# Mutating an antibody Fv against an archaeal antitoxin-family protein

The target was the antitoxin Xre/MbcA/ParS-like toxin-binding domain-containing protein from Candidatus Woesearchaeota.

Target sequence: MEKEDIEHILKQHKKLLDKPRSCISEAEQGVLNKYNSLLNQIPKDIKDAMEGVIKEDNYVEWYYSPNEFLGKPPYESPKKEVMDTIHCIEWGIPS

Starting Fv, numbered sequentially along each chain: VH: QVQLVESGPEMRKPGESLKISCKTSGYNLKYDYIAWVRQLPGKGLQWMGIINVFKSSTRYHPSVQGHVTMSTDSSLTTAYLQWSSLKASDTGIYYCARTDFDALTNEYDVSWGQGTLVTVSS VL: DIQLTQSPDSLAVSLGERATINCKSSQSLFYSSFNRNMLAWYQHKSGQPPKLLFFWNTIRASGVSDRFSGSGSGTDFTLTIDNLQAEDVALYYCQHSYGSPYNFGQGTKLEIK

Folding the sequences together gives this model.
Amino acid sequence: MEKEDIEHILKQHKKLLDKPRSCISEAEQGVLNKYNSLLNQIPKDIKDAMEGVIKEDNYVEWYYSPNEFLGKPPYESPKKEVMDTIHCIEWGIPS
Amino acid sequence: QVQLVESGPEMRKPGESLKISCKTSGYNLKYDYIAWVRQLPGKGLQWMGIINVFKSSTRYHPSVQGHVTMSTDSSLTTAYLQWSSLKASDTGIYYCARTDFDALTNEYDVSWGQGTLVTVSS
Amino acid sequence: DIQLTQSPDSLAVSLGERATINCKSSQSLFYSSFNRNMLAWYQHKSGQPPKLLFFWNTIRASGVSDRFSGSGSGTDFTLTIDNLQAEDVALYYCQHSYGSPYNFGQGTKLEIK
């Protein structure tokens, strides 16, 4: 899936978040299907690392959106750097 | 905004047990971290440890490892700090802190309890 | 364990002047894969909980005056307070989050001269 297509899916999915299921058009169901496909394409080890660290509803947007700390979206980044970023979110935030 | 309310002042003798609490205003702590920070008499701030509430995973400062236990309730609205056997050197003020980091926006905030005075003397 | 040493232990600065507080780490706090220094600054006033000023060295916490700045890298970090105001009288702490335990520095007392 191309970068522009991913960005489009993320934007369209946000518009659907509060919409009742009965109001979802056939085209909008296509957006939901593509969004679920993006979720399923997240590597299992990364998804496991995100659990309890990043809100589950935010997995797709986090993994596919530009990330300030990586300088690019996590899906375009080396896995080690993505895992290190999740670790820093988990344990590197001062308190 | 999240408010953390710590349990009230405690007076104990050495060797006694104690459990103090840090309660939210009903907010679920599922994606939050709770840290415990203390200030002993005449000393600065000391980080004691942190708990990832969802995973129930903890990290303790070595100086309190095995001496204290951090935990949460099943509803994930209250964090606890517990001693099985207090020492006079545990006298101090104990703060809980909630870290709220939004991984999408990189917004960061820390909410603090008001502090719990713990006095341990013979 | 990583130890943080602040300097000075106390300082007095005239109103409107610049206060500078240093924090030195026993090892680098730079996390290369994250491109960040894992250091925070806190203000602690008597009778109040601590207040976060900066995290990851240079990122300002919400509601912190632009008179405050965090700088440095690696092992040497500085908190600078420009145009010092009476409300800035407090204890100041650095804290790292590079790895457990997340030690604080010993603190620096800031007073008005």

Every structure and binding outcome here came from computation, and none was measured.

## 1. Heavy-chain 31 and 59, light-chain 55

Phenylalanine in place of heavy-chain Tyr31, tyrosine in place of heavy-chain Arg59 and valine in place of light-chain Phe55 made predicted binding far weaker. In the parent sequence, Tyr31 in CDR-H1 lay against target Gly52, Ile54 and Lys55, and Arg59 against target Trp91. The variant could not be placed reliably, leaving the cause unclear.

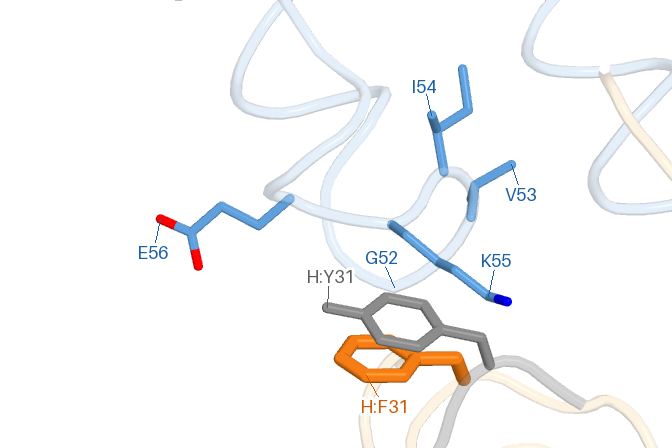
Phenylalanine in place of heavy-chain Tyr31, overlaid on the parent's pose near target Gly52, Ile54 and Lys55, with the old side chain gray, the new orange and the target blue. Here and below, any dashes link polar atoms that lie close in one sampled model; the text follows the consensus of the predictions, so the two can differ.

## 2. Heavy-chain 50 and 57

With valine in place of heavy-chain Ile50 and asparagine in place of heavy-chain Ser57, predicted binding was essentially unchanged. Both new CDR-H2 residues rested on target Trp91, which Ser57 had already contacted and Ile50 had grazed. Neither was kept.

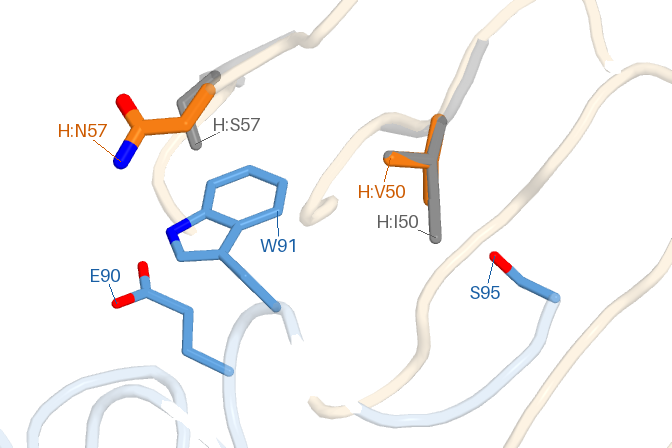
Heavy-chain Val50 and Asn57 near target Glu90, Trp91 and Ser95.

## 3. Heavy-chain 104, light-chain 36

Phenylalanine in place of heavy-chain Leu104 and tryptophan in place of light-chain Arg36 reduced predicted binding, and both were dropped. In CDR-H3, Phe104 retained leucine's contacts with target Asn58 and Glu61 but missed Trp62. Trp36 still met target Phe69 but, being uncharged, lost the salt bridge to target Glu68. Either loss could have mattered.

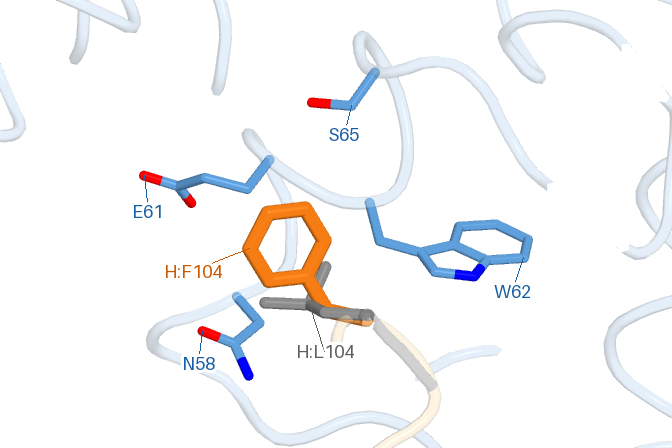
Heavy-chain Phe104 near target Asn58, Glu61 and Trp62.

## 4. Heavy-chain 97, light-chain 55

Aspartate in place of heavy-chain Ala97, with histidine in place of light-chain Phe55, ranked level with the parent sequence, which stayed. Asp97 only brushed target Ser95, while His55 gave up a marginal contact with target Pro94.

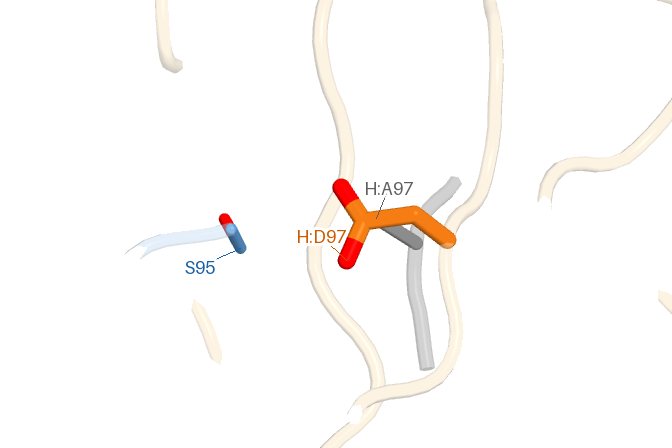
Heavy-chain Asp97 near target Ser95.

## 5. Light-chain 33 and 55

Asparagine in place of light-chain Ser33 and aspartate in place of light-chain Phe55 left predicted binding about the same. Like the residues they replaced, both were peripheral: Asn33 skimmed target Phe69 and Asp84, and Asp55 skimmed target Pro94. Neither was retained.

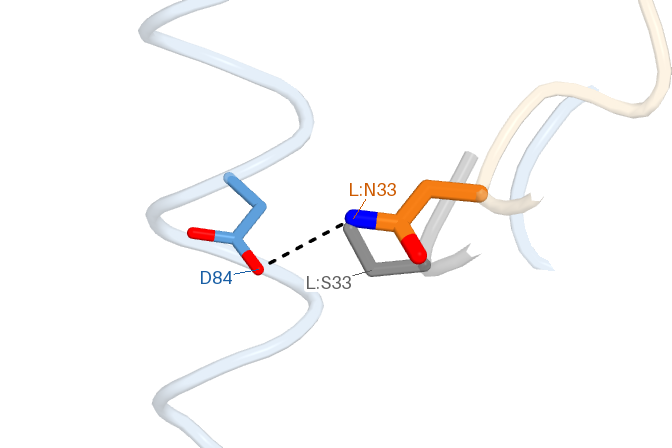
Light-chain Asn33 near target Asp84.

## 6. Heavy-chain 59, light-chain 102

Valine in place of heavy-chain Arg59 and leucine in place of light-chain Tyr102 made little difference to predicted binding and were not kept. Val59 preserved the packing against target Trp91. Leu102 lost tyrosine's hydrogen bond to that residue's backbone, suggesting the bond was dispensable here.

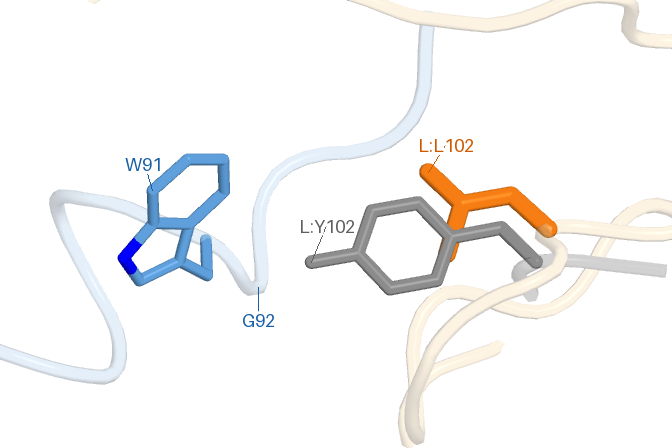
Light-chain Leu102 near target Trp91 and Gly92.

## 7. Heavy-chain 33 and 54

Lysine in place of heavy-chain Tyr33 and tyrosine in place of heavy-chain Phe54 made predicted binding stronger, giving a new parent sequence. Tyr54 kept the ring against target Glu51 and Gly52 and added a hydrogen bond to Glu51. Lys33 stayed against target Glu90 but lost the bond to its backbone and the contact with target Trp91, while heavy-chain Asn52 gained a bond to Glu90. Polar partners for these glutamates plausibly helped.

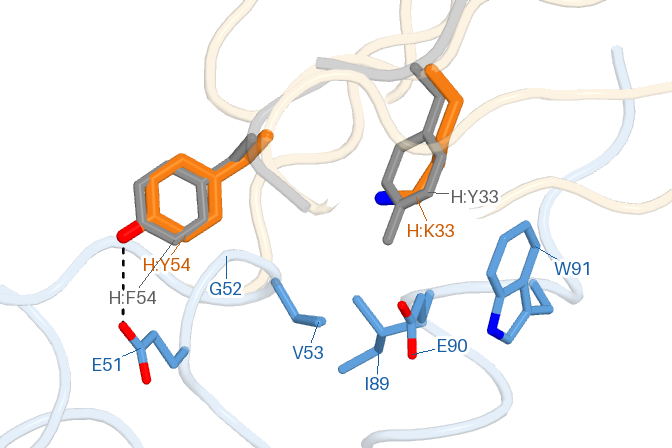
Heavy-chain Lys33 and Tyr54 near target Glu51, Gly52, Glu90 and Trp91.

## 8. Light-chain 31 and 36

Predicted binding held steady with phenylalanine in place of light-chain Tyr31 and lysine in place of light-chain Arg36. These conservative CDR-L1 mutations preserved, respectively, a ring against target Cys88 and a salt bridge to target Glu68. The parent sequence stood.

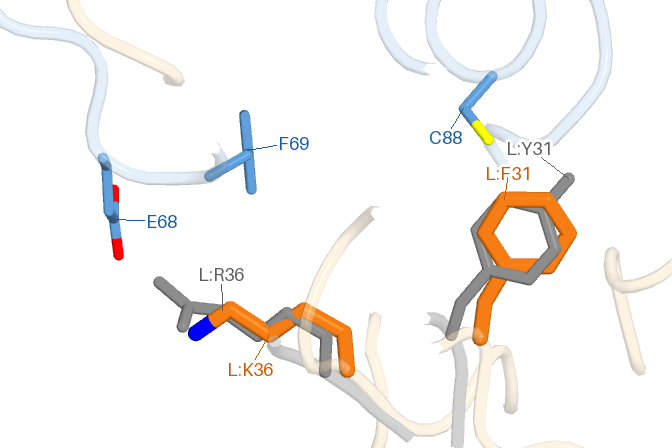
Light-chain Phe31 and Lys36 near target Glu68, Phe69 and Cys88.

## 9. Heavy-chain 31, light-chain 34

Valine in place of heavy-chain Tyr31, together with isoleucine in place of light-chain Phe34, ranked far lower and was discarded. Tyr31 had covered target Gly52, Ile54 and Lys55, and Phe34 had met target Phe69 and Cys88. No dependable pose emerged. As in variant 1, suspicion fell on losing Tyr31, without proof.

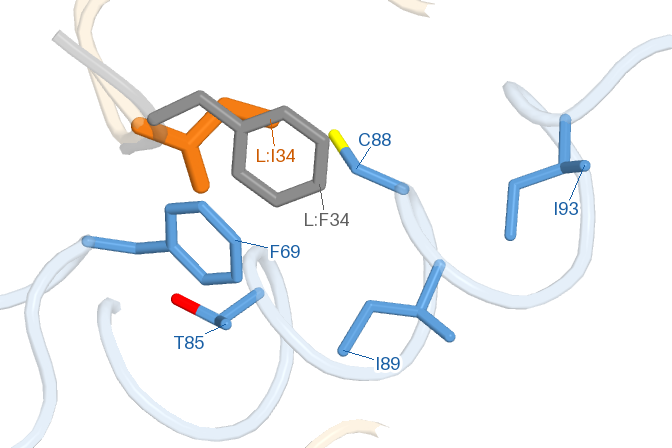
Light-chain Ile34 near target Phe69, Thr85 and Cys88.

## 10. Heavy-chain 100, light-chain 55

Glutamate in place of heavy-chain Asp100 and tryptophan in place of light-chain Phe55 were predicted to boost binding, and both were carried forward. Asp100 had made no lasting contact, whereas the longer glutamate formed a salt bridge with target Lys55. In the framework, the larger Trp55 packed against target Pro94, which phenylalanine had only grazed. Extra reach may have helped at either site.

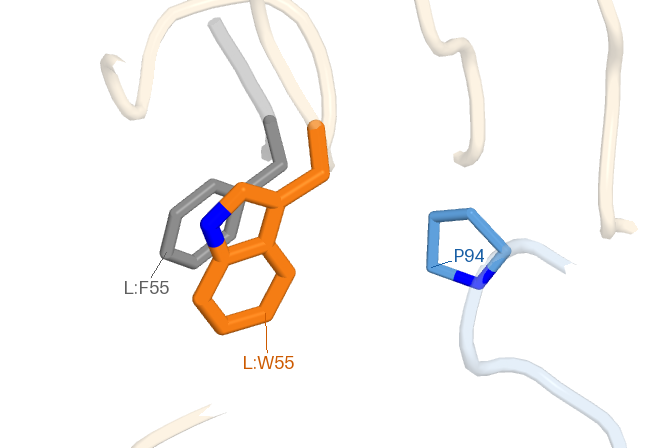
Light-chain Trp55 near target Pro94.

## 11. Heavy-chain 100, light-chain 33 and 34

Proline in place of heavy-chain Glu100, asparagine in place of light-chain Ser33 and tryptophan in place of light-chain Phe34 weakened predicted binding, so none was kept. Proline removed the salt bridge to target Lys55, a likely cost, and could have constrained CDR-H3. Trp34 added a contact with target Ile89, while Asn33 remained peripheral.

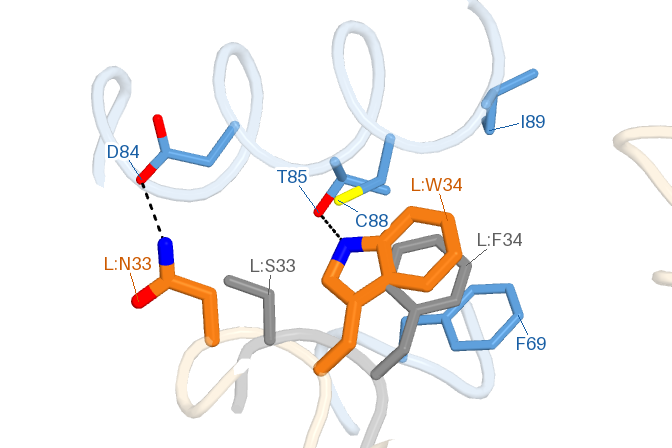
Light-chain Trp34 and Asn33 near target Phe69, Asp84, Cys88 and Ile89.

## 12. Heavy-chain 104, light-chain 33

Phenylalanine in place of heavy-chain Leu104, with asparagine in place of light-chain Ser33, sharply reduced predicted binding and was rejected. Phe104 retained target Glu61 but lost Asn58 and Trp62. Asn33's faint contacts matched serine's, so, taken with variant 3, the rigid ring probably fitted this patch less well than leucine.

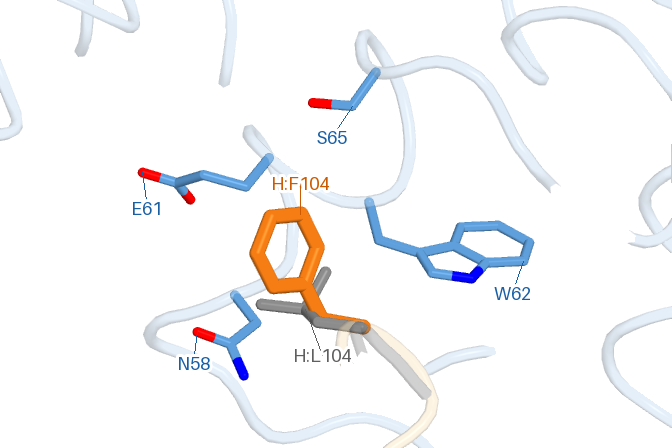
Heavy-chain Phe104 near target Asn58, Glu61 and Trp62.

## 13. Heavy-chain 33 and 54, light-chain 55

Tyrosine in place of heavy-chain Lys33, phenylalanine in place of heavy-chain Tyr54 and phenylalanine in place of light-chain Trp55 ranked lower. These reversions, which were not kept, restored Tyr33's old contacts but removed Tyr54's hydrogen bond to target Glu51, heavy-chain Asn52's bond to target Glu90 and Trp55's packing on target Pro94. Their individual costs could not be separated.

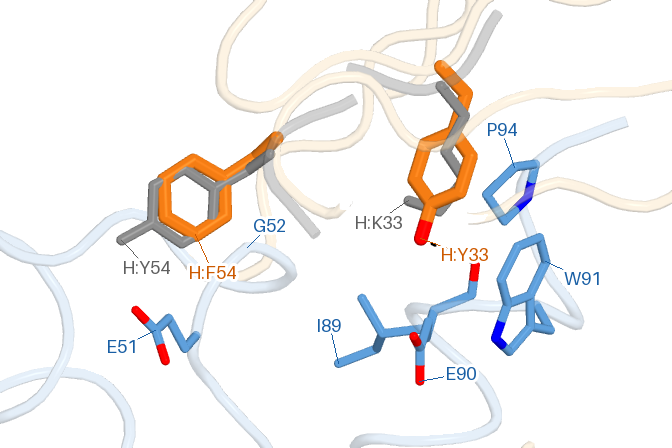
Heavy-chain Tyr33 and Phe54 near target Glu51, Gly52, Glu90 and Trp91.

## 14. Heavy-chain 100 and 103, light-chain 97

Predicted binding was much weaker with tyrosine in place of heavy-chain Glu100, phenylalanine in place of heavy-chain Ala103 and threonine in place of light-chain Ser97. Tyr100 touched target Lys55 but could not form a salt bridge. Phe103 met target Asn58 and Trp62 instead of Ile54, and Thr97 kept its backbone bond to target Gly92 while gaining packing. Lost charge pairing or a crowded CDR-H3 might explain the drop. All were discarded.

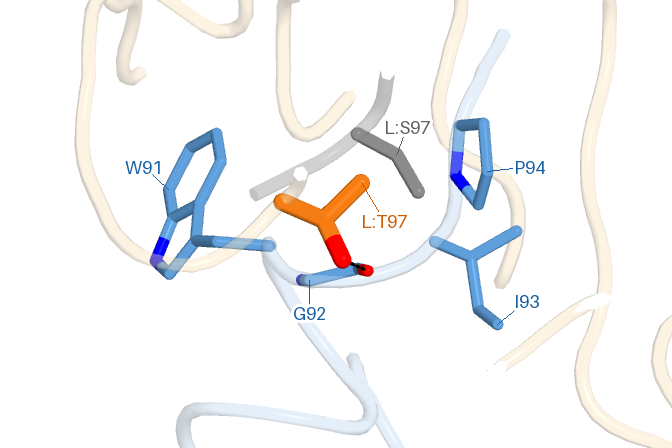
Light-chain Thr97 near target Gly92, Ile93 and Pro94.

## 15. Heavy-chain 108, light-chain 34

Proline in place of heavy-chain Tyr108 and isoleucine in place of light-chain Phe34 ranked alongside the parent sequence, which remained. Ile34 matched phenylalanine's contacts. Pro108 lost most of the packing on target Ile93 and Pro94, plus a backbone hydrogen bond. Heavy-chain Thr99 may have compensated by engaging target Ile93 and bonding to Ser95.

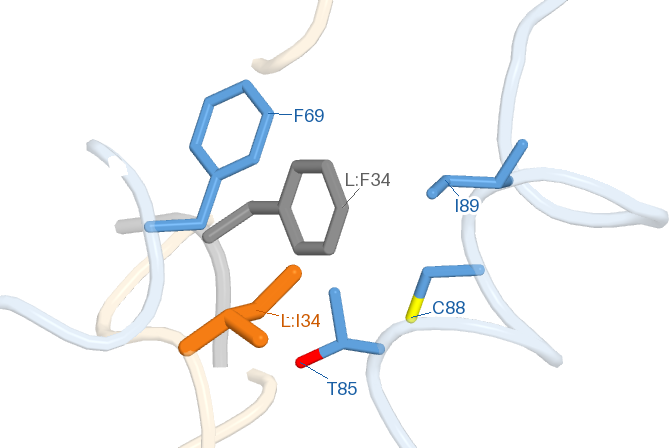
Light-chain Ile34 near target Phe69, Thr85 and Cys88.

## 16. Heavy-chain 52, light-chain 34

Glutamine in place of heavy-chain Asn52 and isoleucine in place of light-chain Phe34 improved predicted binding, and both joined the parent sequence. Gln52 kept the hydrogen bond to target Glu90 but lost one to the target Gly52 backbone, and Ile34 let go of target Phe69. These contacts did not explain the gain, although heavy-chain Ala103 and Asn106 newly engaged target Trp62.

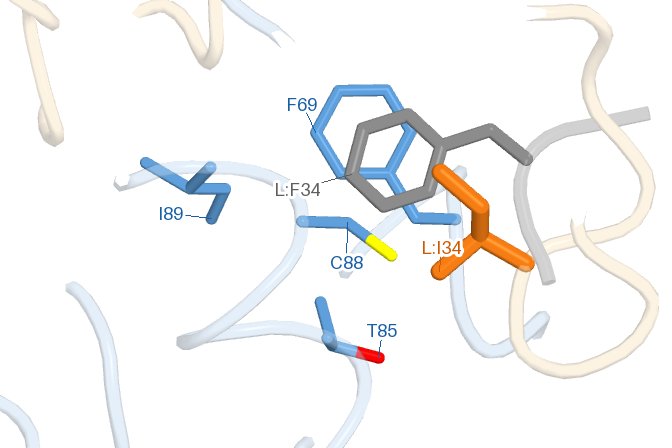
Light-chain Ile34 near target Phe69, Thr85 and Cys88.

## 17. Heavy-chain 33 and 110, light-chain 33

Tryptophan in place of heavy-chain Lys33, isoleucine in place of heavy-chain Val110 and lysine in place of light-chain Ser33 ranked higher and were all adopted. Trp33 reached target Val53 while retaining Glu90 and Ile93, though it lost Trp91 and the Glu90 backbone bond. Ile110 turned a glancing contact with target Pro94 into packing. Fuller hydrophobic contact plausibly helped. Light-chain Lys33 stayed against target Asp84 but risked repulsion from target Lys80.

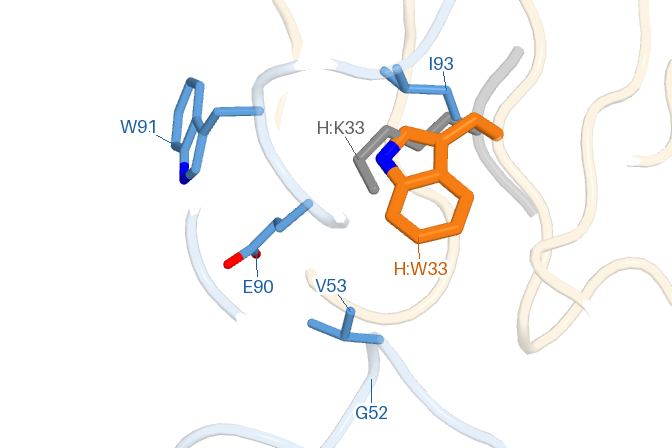
Heavy-chain Trp33 near target Val53, Glu90 and Ile93.

## 18. Heavy-chain 108, light-chain 31

Serine in place of heavy-chain Tyr108 and serine in place of light-chain Tyr31 were predicted to diminish binding greatly, and neither was kept. Ser108 lost the backbone bond to target Ile89 and nearly all packing on target Ile89, Ile93 and Pro94. Ser31 only skimmed target Cys88. Since Pro108 had been tolerated in an earlier parent, the cost may have come from losing Tyr31, losing both rings or the changed surroundings.

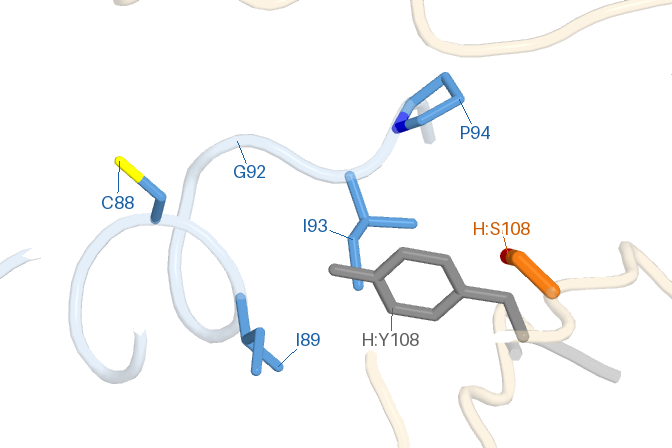
Heavy-chain Ser108 near target Ile89, Ile93 and Pro94.

## What the predictions favored

Variant 17 was the best overall, with a confidently modelled interface and far stronger predicted binding than the starting Fv.

Final sequence: VH: QVQLVESGPEMRKPGESLKISCKTSGYNLKYDWIAWVRQLPGKGLQWMGIIQVYKSSTRYHPSVQGHVTMSTDSSLTTAYLQWSSLKASDTGIYYCARTEFDALTNEYDISWGQGTLVTVSS VL: DIQLTQSPDSLAVSLGERATINCKSSQSLFYSKINRNMLAWYQHKSGQPPKLLFWWNTIRASGVSDRFSGSGSGTDFTLTIDNLQAEDVALYYCQHSYGSPYNFGQGTKLEIK

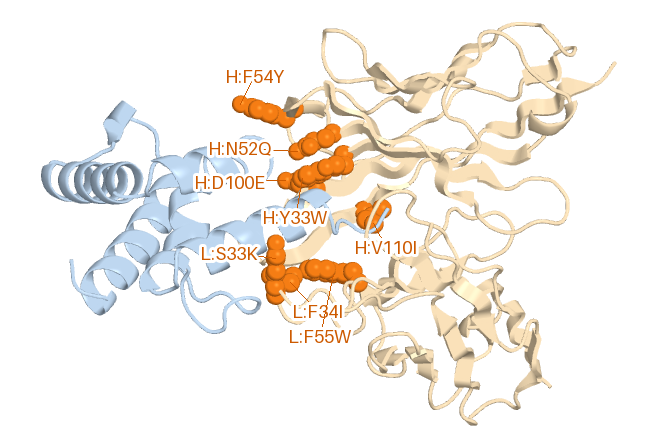
The whole final complex, with the target pale blue, the Fv pale orange and side chains differing from the start as orange spheres.

The predictions favored hydrophobic cover around the target's C-terminal end: heavy-chain Trp33 and Tyr108 against Ile93, heavy-chain Ile110 and light-chain Trp55 against Pro94, and light-chain Tyr31 and Ile34 against Cys88. Heavy-chain Phe101 and light-chain Trp56, never mutated, covered target Phe69 and Ile89.

Charged target residues suited polar partners with enough reach: heavy-chain Tyr54 for Glu51, heavy-chain Gln52 and Lys55 for Glu90, and heavy-chain Glu100 for Lys55.

The predictions argued against replacing heavy-chain Tyr31, putting phenylalanine at heavy-chain 104, exchanging heavy-chain Glu100 for proline or tyrosine, and shrinking heavy-chain Tyr108 and light-chain Tyr31 together. Every variant combined mutations, so these single-position preferences remained inferences.